Antibody Fv variants against a DUF2795 domain-containing protein

The starting design was an antibody Fv modelled against a DUF2795 domain-containing protein from Geodermatophilaceae. All structures and changes in binding were computed, not measured in a laboratory.

Target: MTTTRTQVLDHIEAAFGHGPVTSDEMREAALASGADQDVLFLLDALPDRQFTSPREIWPHLPDLPVGG

Starting design: VH: QVQLVQSGAEVKKPGASVKVSCKGSGYNFAYNVLHWVRQAPGQRLEWIGEIAPKEDYIKYNQKFKGRVTLTVDISASTAYMELSSLRSEDTAVYYCAREGERTTGPYGLGIWGQGTLVTVSS VL: DVVMTQSPLSLPVTPGEPASISCRSSQSLLVGNGRSSLNWYLQKPGQSPQLLIYGASNRASGVPDRFSGSGSGTDFTLKISRVEAEDVGVYYCMQSLDWPFTFGQGTKVEIK

The two are predicted to dock like this:
């Protein structure tokens, strides 16, 4: 079973509720949310910068299915 | 061998437009973010924007957002930067650059094109 | 925009001697986990910029170990332990934390 964009979003979307977040802050939020190793591994590929919305991460990740 | 090869020098009049191309080879063009940076004579480097070919994702430096358009042709592995309403202060060398390797720490602009001189003069 | 300030702007060096370049940002570049989003580039005469250092302290592939970066937050340093003739050019720091990404003024390193 392949990790989906929805699975990633489920673990990071709330982090953006307080404004822009860095890749490290996303990883920390995902860890606190109980994300598994596959999600955490994908987030490790993000560049060291601020992101203003979840949609800005996809260019930096493998081509993931949308999922449910 | 990863390469970015840009189109040749251009001479333009004020008010015209210029379209600079950047052809990537030796890597998966569709999956890698490409940046555009310029350098006017004797000035610092200046970031123009970035484009992710497959994700239809573009980010512009607001300084240029009315005048710059970034596009890609994935089948040709080529990116384009078009700058309109040219002024003399747009005279610069324009570079395309790719983010570093996705698997080894992609934080810098690791691969650069050779640069394209655009001269705007009346 | 984050303002990047380099010093010195001109750095004449004797081959074999060390060199040090300072870069300061108007805002913290911390991303967490001790990392800062600060890069160093060298533009040799007539060439495109080349990446030397990313994440403040990580050497890019193929960069000699005489180059080292340090610093965190707002103050950063690039050091060359022993300058060689091929190291001449203009050195730029760049922040890539927040859009638009911005560069320092450049430090011209030249042999005296």
């Amino acid at each position: 079973m392949t990790t989906t964009r929805t699975q990633v979003l489920d673990h990071i979307e709330a982090a953006f509720g307080h404004g822009p977040v860095t890749s490290d802050e996303m990883r920390e939020a995902a860890l606190a949310s109980g994300a598994d190793q596959d999600v955490l591994f994908l987030l490790d590929a993000l560049p060291d910068r601020q992101f203003t919305s979840p949609r800005e991460i996809w260019p930096h990740l493998p081509d993931l299915p949308v999922g449910g | 061998q990863v390469q970015l090869v840009q189109s040749g020098a251009e001479v333009k009049k004020p008010g015209a437009s210029v379209k600079v191309s950047c052809k990537g080879s030796g890597y998966n063009f569709a999956y890698n973010v490409l940046h555009w940076v310029r350098q006017a004579p004797g000035q610092r480097l200046e970031w123009i924007g970035e484009i992710a070919p497959k994700e239809d994702y573009i980010k512009y430096n607001q300084k240029f957002k009315g005048r710059v358009t970034l596009t890609v042709d994935i089948s040709a592995s080529t990116a384009y930067m078009e700058l309109s309403s040219l002024r003399s202060e747009d005279t610069a060398v324009y570079y395309c650059a790719r983010e570093g390797e996705r698997t080894t720490g992609p934080y810098g602009l690791g691969i650069w094109g050779q640069g394209t001189l655009v001269t705007v003069s009346s | 925009d984050v303002v990047m300030t380099q010093s010195p702007l001109s750095l004449p060096v004797t081959p074999g001697e060390p060199a040090s370049i300072s870069c300061r940002s108007s805002q913290s570049l911390l991303v967490g986990n001790g990392r800062s989003s600060l890069n160093w580039y060298l533009q040799k005469p007539g060439q495109s910029p080349q990446l030397l250092i990313y994440g403040a302290s990580n050497r890019a592939s193929g960069v000699p170990d005489r180059f080292s970066g340090s610093g965190s937050g707002t103050d950063f340093t690039l050091k060359i332990s022993r300058v060689e003739a091929e190291d001449v050019g203009v050195y730029y720091c760049m922040q890539s934390l927040d859009w638009p990404f911005t560069f320092g003024q450049g430090t011209k390193v030249e042999i005296k």

Numbering is sequential along each chain; antibody residues carry VH or VL, and unprefixed residues belong to the target. VL lay along a target loop containing D48, R49 and Q50, where R49 rested against VL L97, VL W99 and VL F101 and formed salt bridges with VH E50 and VH E99. CDR-H2 covered P59 and paired with the charges of R5 and E56. Each step was made on the running best, initially this design, and compared with it.

Step 1, VL S37→K, made the modelled interaction much weaker. This CDR-L1 serine had sat against D48 and hydrogen-bonded to its backbone. The variant could not be placed reliably, but lysine was probably too long for the space, despite a charge that complements aspartate.

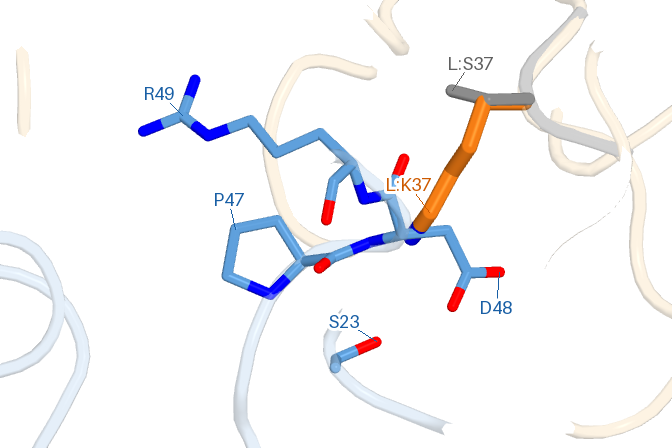
VL S37→K laid onto the earlier pose near D48 and R49, with the old side chain gray, the new one orange and target residues blue. Dashes in these pictures mark polar contacts in a single prediction; the discussion ignores those that don't recur across predictions.

In step 2, VH E55→N/VL G32→H ranked far lower. The CDR-H2 glutamate had formed a salt bridge with R5 and leaned on W58 and P59, although near the like charge of D63; the CDR-L1 glycine had only grazed D24. No dependable pose emerged, and either the lost charge or the added bulk could have been responsible.

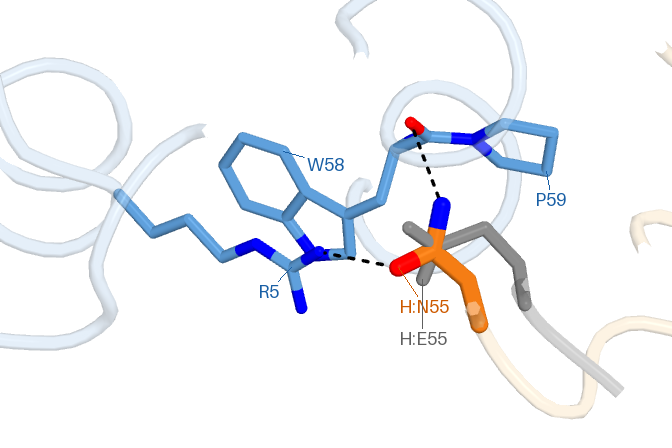
VH E55→N beside target R5, W58 and P59.

Step 3 combined VH E55→Y/VL S96→E and ranked lower. The new contacts were uncertain, but tyrosine cannot supply the salt bridge to R5, and glutamate added size and charge where the CDR-L3 serine had lightly brushed D48 and R49. The two effects could not be separated.

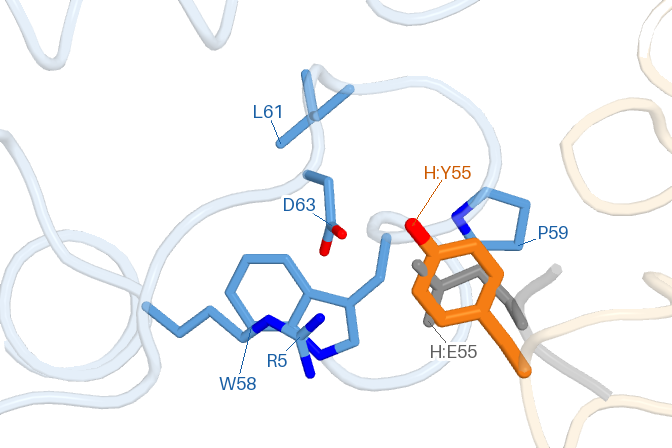
VH E55→Y among target R5, W58, P59 and D63.

With VL S96→D alone in step 4, the modelled interaction became much weaker. The serine's slight contact had not made it freely replaceable. Repulsion from D48 was a plausible cause, though there was no trustworthy structure to confirm it.

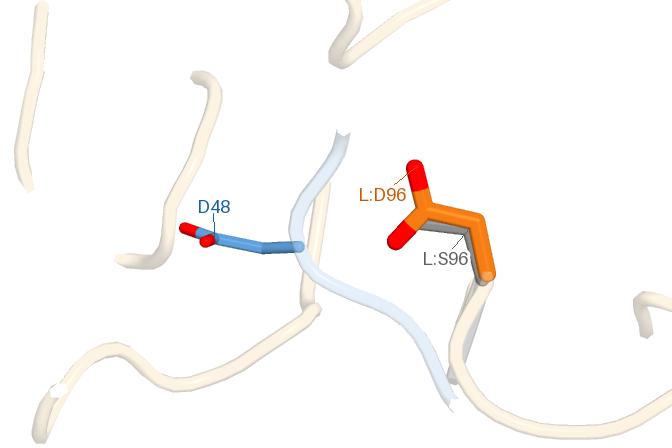
VL S96→D laid onto the earlier pose beside target D48.

Step 5, VH Y107→R, ranked higher and became the running best. The CDR-H3 tyrosine had rested on P47. Arginine kept that contact and added a hydrogen bond to the backbone of A45, suggesting that its long, flexible side chain brought a useful donor within reach of the carbonyl.

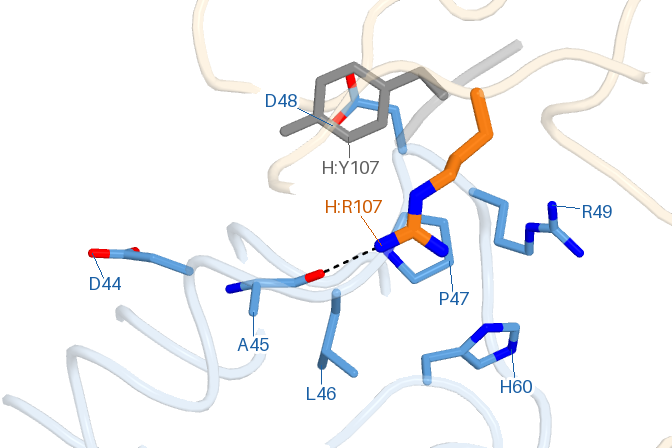
VH Y107→R near target A45, L46 and P47.

VL L97→T, in step 6, greatly weakened the modelled interaction. This CDR-L3 leucine had lain against R49 and Q50 while its backbone hydrogen-bonded to that of Q50. The variant's placement was unresolved; a shorter, polar, beta-branched side chain may have offered too little packing or disturbed the backbone pairing.

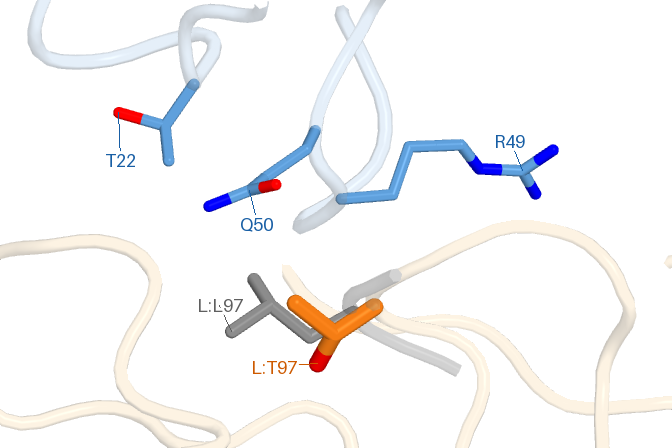
VL L97→T beside target T22, R49 and Q50.

Step 7, VH Y57→R/VH G105→E, ranked far lower. The CDR-H2 tyrosine had covered E56 and P59, and the CDR-H3 glycine had shared a backbone hydrogen bond with D48. Losing a ring against proline or bringing an acid toward D48 could each have hurt, but no reliable pose was available to distinguish them.

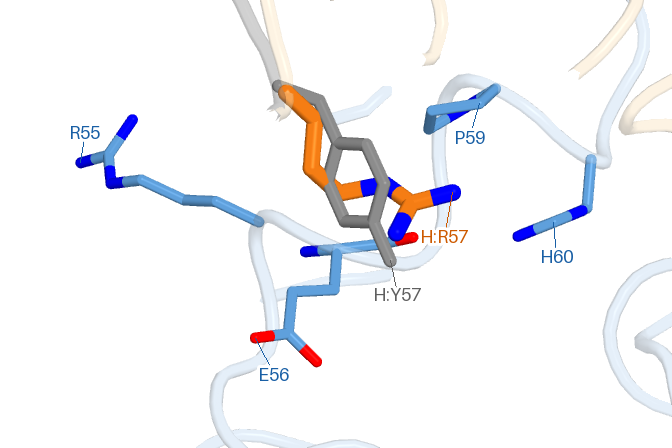
VH Y57→R laid onto the earlier pose near target E56 and P59.

The modelled interaction was much weaker after step 8, VL G32→Y. Glycine had made only glancing contact with D24, and the tyrosine variant had no well-defined placement. CDR-L1 may have lacked room for a ring here, or needed a backbone shape that glycine adopts easily. Either could also apply to the histidine in step 2.

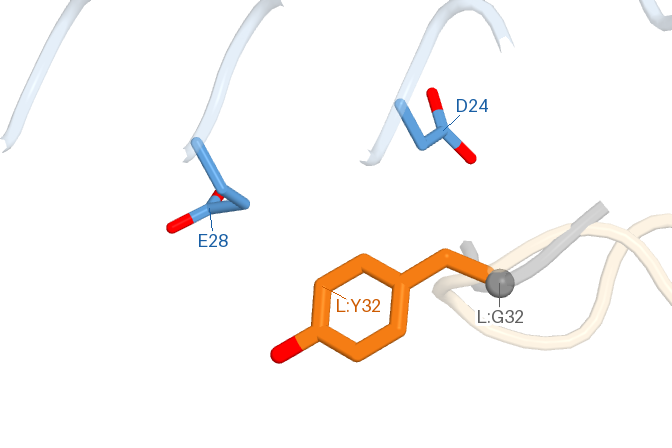
VL G32→Y near target D24 and E28.

Step 9, VH K54→R/VH E101→T, strengthened the modelled interaction, and both mutations were carried forward. In CDR-H2, arginine retained lysine's salt bridge with D63, packed against that residue and hydrogen-bonded to the backbones of W58 and L61, despite approaching the positive R5. Neither residue at VH 101 in CDR-H3 touched the target steadily, but neighbouring VH R102 gained contact with D44, while VH Y31 lost its packing against D63. Arginine's several donors offered the more visible explanation, although neither mutation was tested alone.

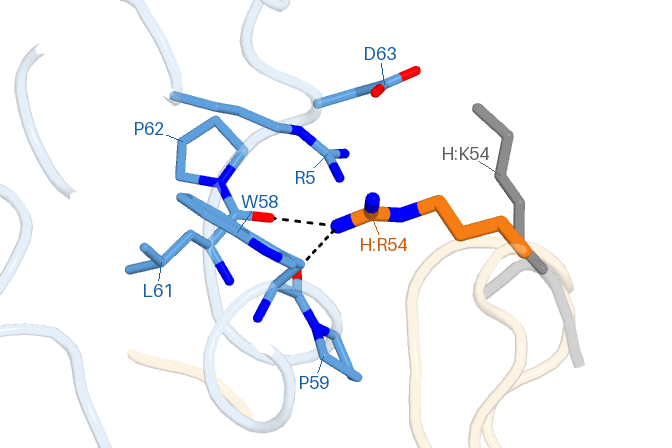
VH K54→R among target R5, W58, L61 and D63.

In step 10, VH E99→Q ranked far lower. The CDR-H3 glutamate had formed a salt bridge with R49. Although the variant could not be positioned with confidence, glutamine is nearly the same size, so the missing charge was the likely cause.

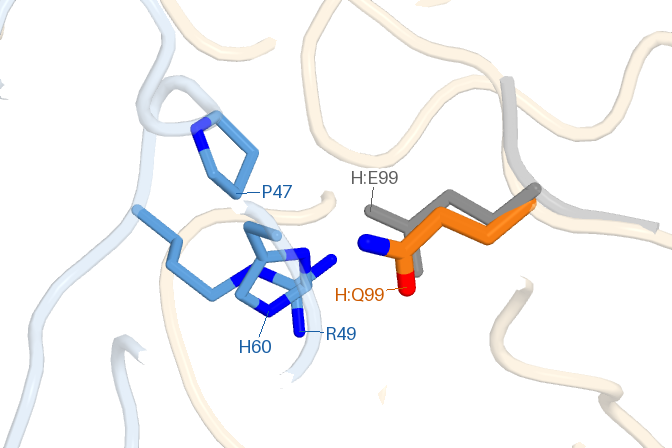
VH E99→Q laid onto the earlier pose near target P47, R49 and H60.

Step 11 introduced VL V31→K/VL G32→R, and the modelled interaction weakened sharply. The valine had contacted D48 and hydrogen-bonded through its backbone to T22, next to the glycine near D24. No credible arrangement replaced these contacts. Two long, positive side chains may have crowded CDR-L1 despite the acidic surface opposite.

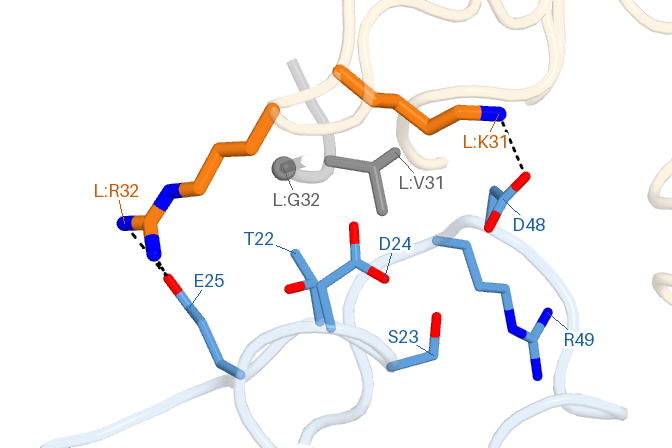
VL V31→K/VL G32→R near target T22, D24 and D48.

VL S37→Y ranked far lower in step 12. Tyrosine touched T22 and D48 and hydrogen-bonded to D48, but serine's bond to the backbone was gone and the pose shifted. VH Y31 gained contact with L61 and P62, and VH V33 with P47, while VH A52 left P59 and VH R54 stopped packing against D63. The larger residue apparently made its contacts by displacing the Fv.

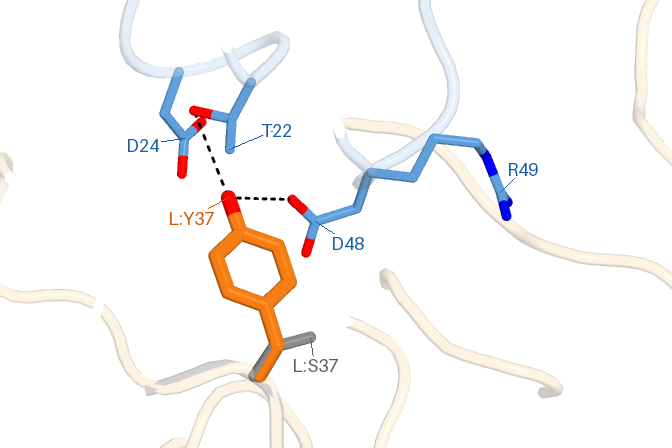
VL S37→Y near target T22 and D48, with the old binder laid onto the new pose.

Step 13, VL L97→W, gave a weaker modelled interaction. Tryptophan preserved the packing and backbone bond with Q50 but lost R49. VL V31 picked up contact with R49, and VL S37 no longer packed against D48. Together with the threonine result, this suggested that leucine's shape suited spanning R49 and Q50.

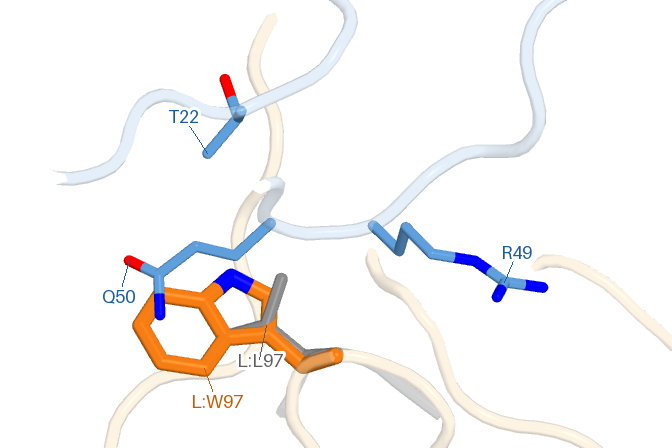
VL L97→W beside target T22, R49 and Q50.

Step 14, the reversion VH R107→Y, ranked higher and was kept. Arginine had by then been resting on A45 and bonding to its backbone; tyrosine did both and also reached P47. VH R102 exchanged its packing and backbone bond with D44 for a salt bridge, while VL S37 lost packing against D48. The contrast with step 5 suggested that the preference here depended on the mutations from step 9.

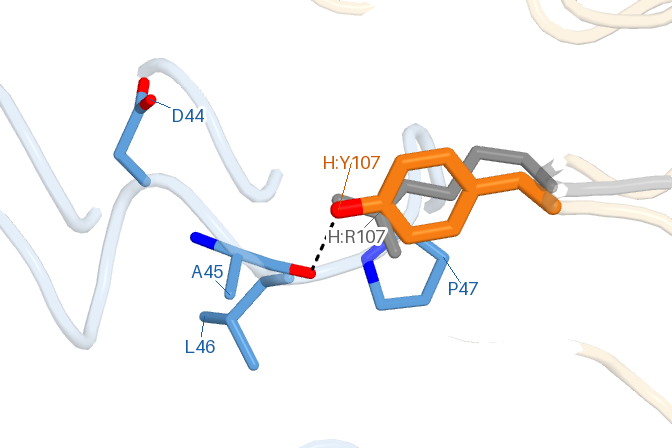
VH R107→Y near target D44, A45 and P47.

With VH Y31→V in step 15, the design ranked lower. The CDR-H1 tyrosine had only skimmed P59 and D63, whereas valine settled against P62. However, VH R54 traded its bonds to the W58 and L61 backbones for one to the P62 backbone, an indirect change that may have outweighed the new packing.

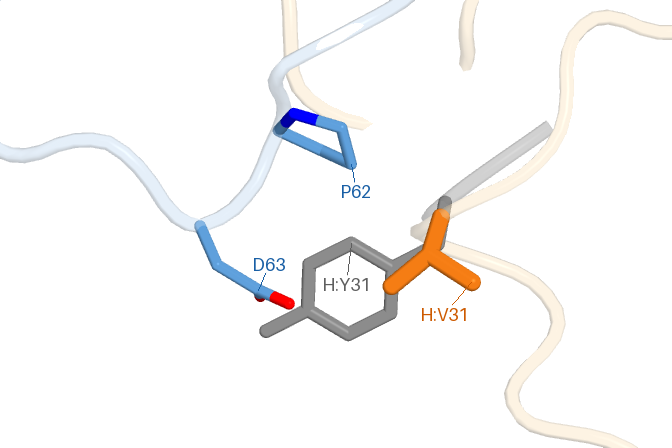
VH Y31→V beside target P62 and D63.

Step 16, VH E55→W/VL W99→K, weakened the modelled interaction. The new tryptophan spread over R5, W58, P59 and D63 but gave up the salt bridge. In CDR-L3, lysine replaced packing against R49 and E56 with a like charge near R49. VH R54 also lost its backbone bonds and D63 packing, although VH Y31 gained a hydrogen bond and packing with D63. Either mutation could have caused the decline.

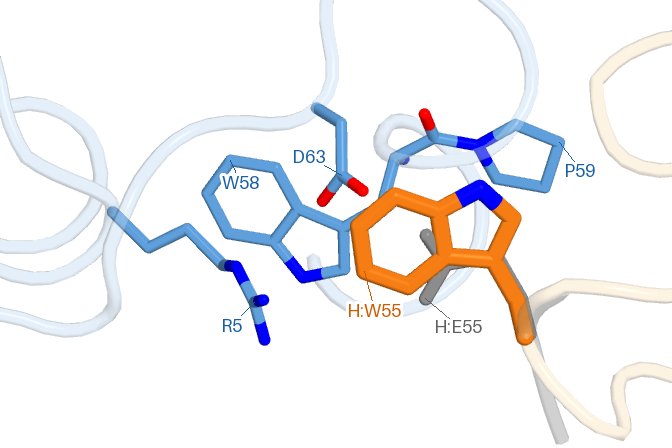
VH E55→W among target R5, W58, P59 and D63.

The best design overall came from step 14 and differed from the start only by VH K54→R/VH E101→T. It ranked far higher than the start, with moderate confidence in its predicted interface.

Final design: VH: QVQLVQSGAEVKKPGASVKVSCKGSGYNFAYNVLHWVRQAPGQRLEWIGEIAPREDYIKYNQKFKGRVTLTVDISASTAYMELSSLRSEDTAVYYCAREGTRTTGPYGLGIWGQGTLVTVSS VL: DVVMTQSPLSLPVTPGEPASISCRSSQSLLVGNGRSSLNWYLQKPGQSPQLLIYGASNRASGVPDRFSGSGSGTDFTLKISRVEAEDVGVYYCMQSLDWPFTFGQGTKVEIK

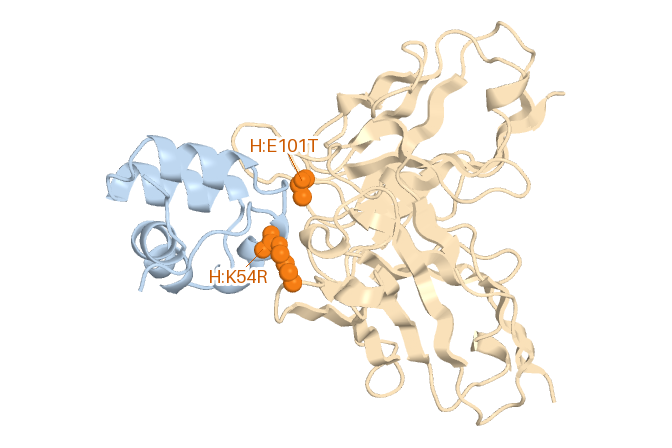
The final complex, with the target pale blue, the binder pale orange and side chains differing from the start as orange spheres.

The predictions favored a binder that surrounded R49 with an acid at VH 99, leucine at VL 97 and aromatic rings at VL 99 and VL 101. Around D48 they favored a close fit, with VL V31 packing, VL S37 bonding to the backbone and VL R35 supplying positive charge. Over the W58 and P59 patch, the best design used VH A52, VH E55 and VH Y57 for packing, with salt bridges from VH E55 to R5, VH K59 to E56 and VH R54 to D63. Donors to the target backbone at VH R54, VH R102 and VH Y107 completed the interface, and tyrosine was preferred to valine at VH 31.

The predictions disfavored bulk at VL 32 or VL 37, an acid at VL 96 and loss of the charge at VH 99. Adding positive residues to CDR-L1 did not help, even opposite target acids, and neither did extra contacts that came at the expense of existing hydrogen bonds to the target backbone.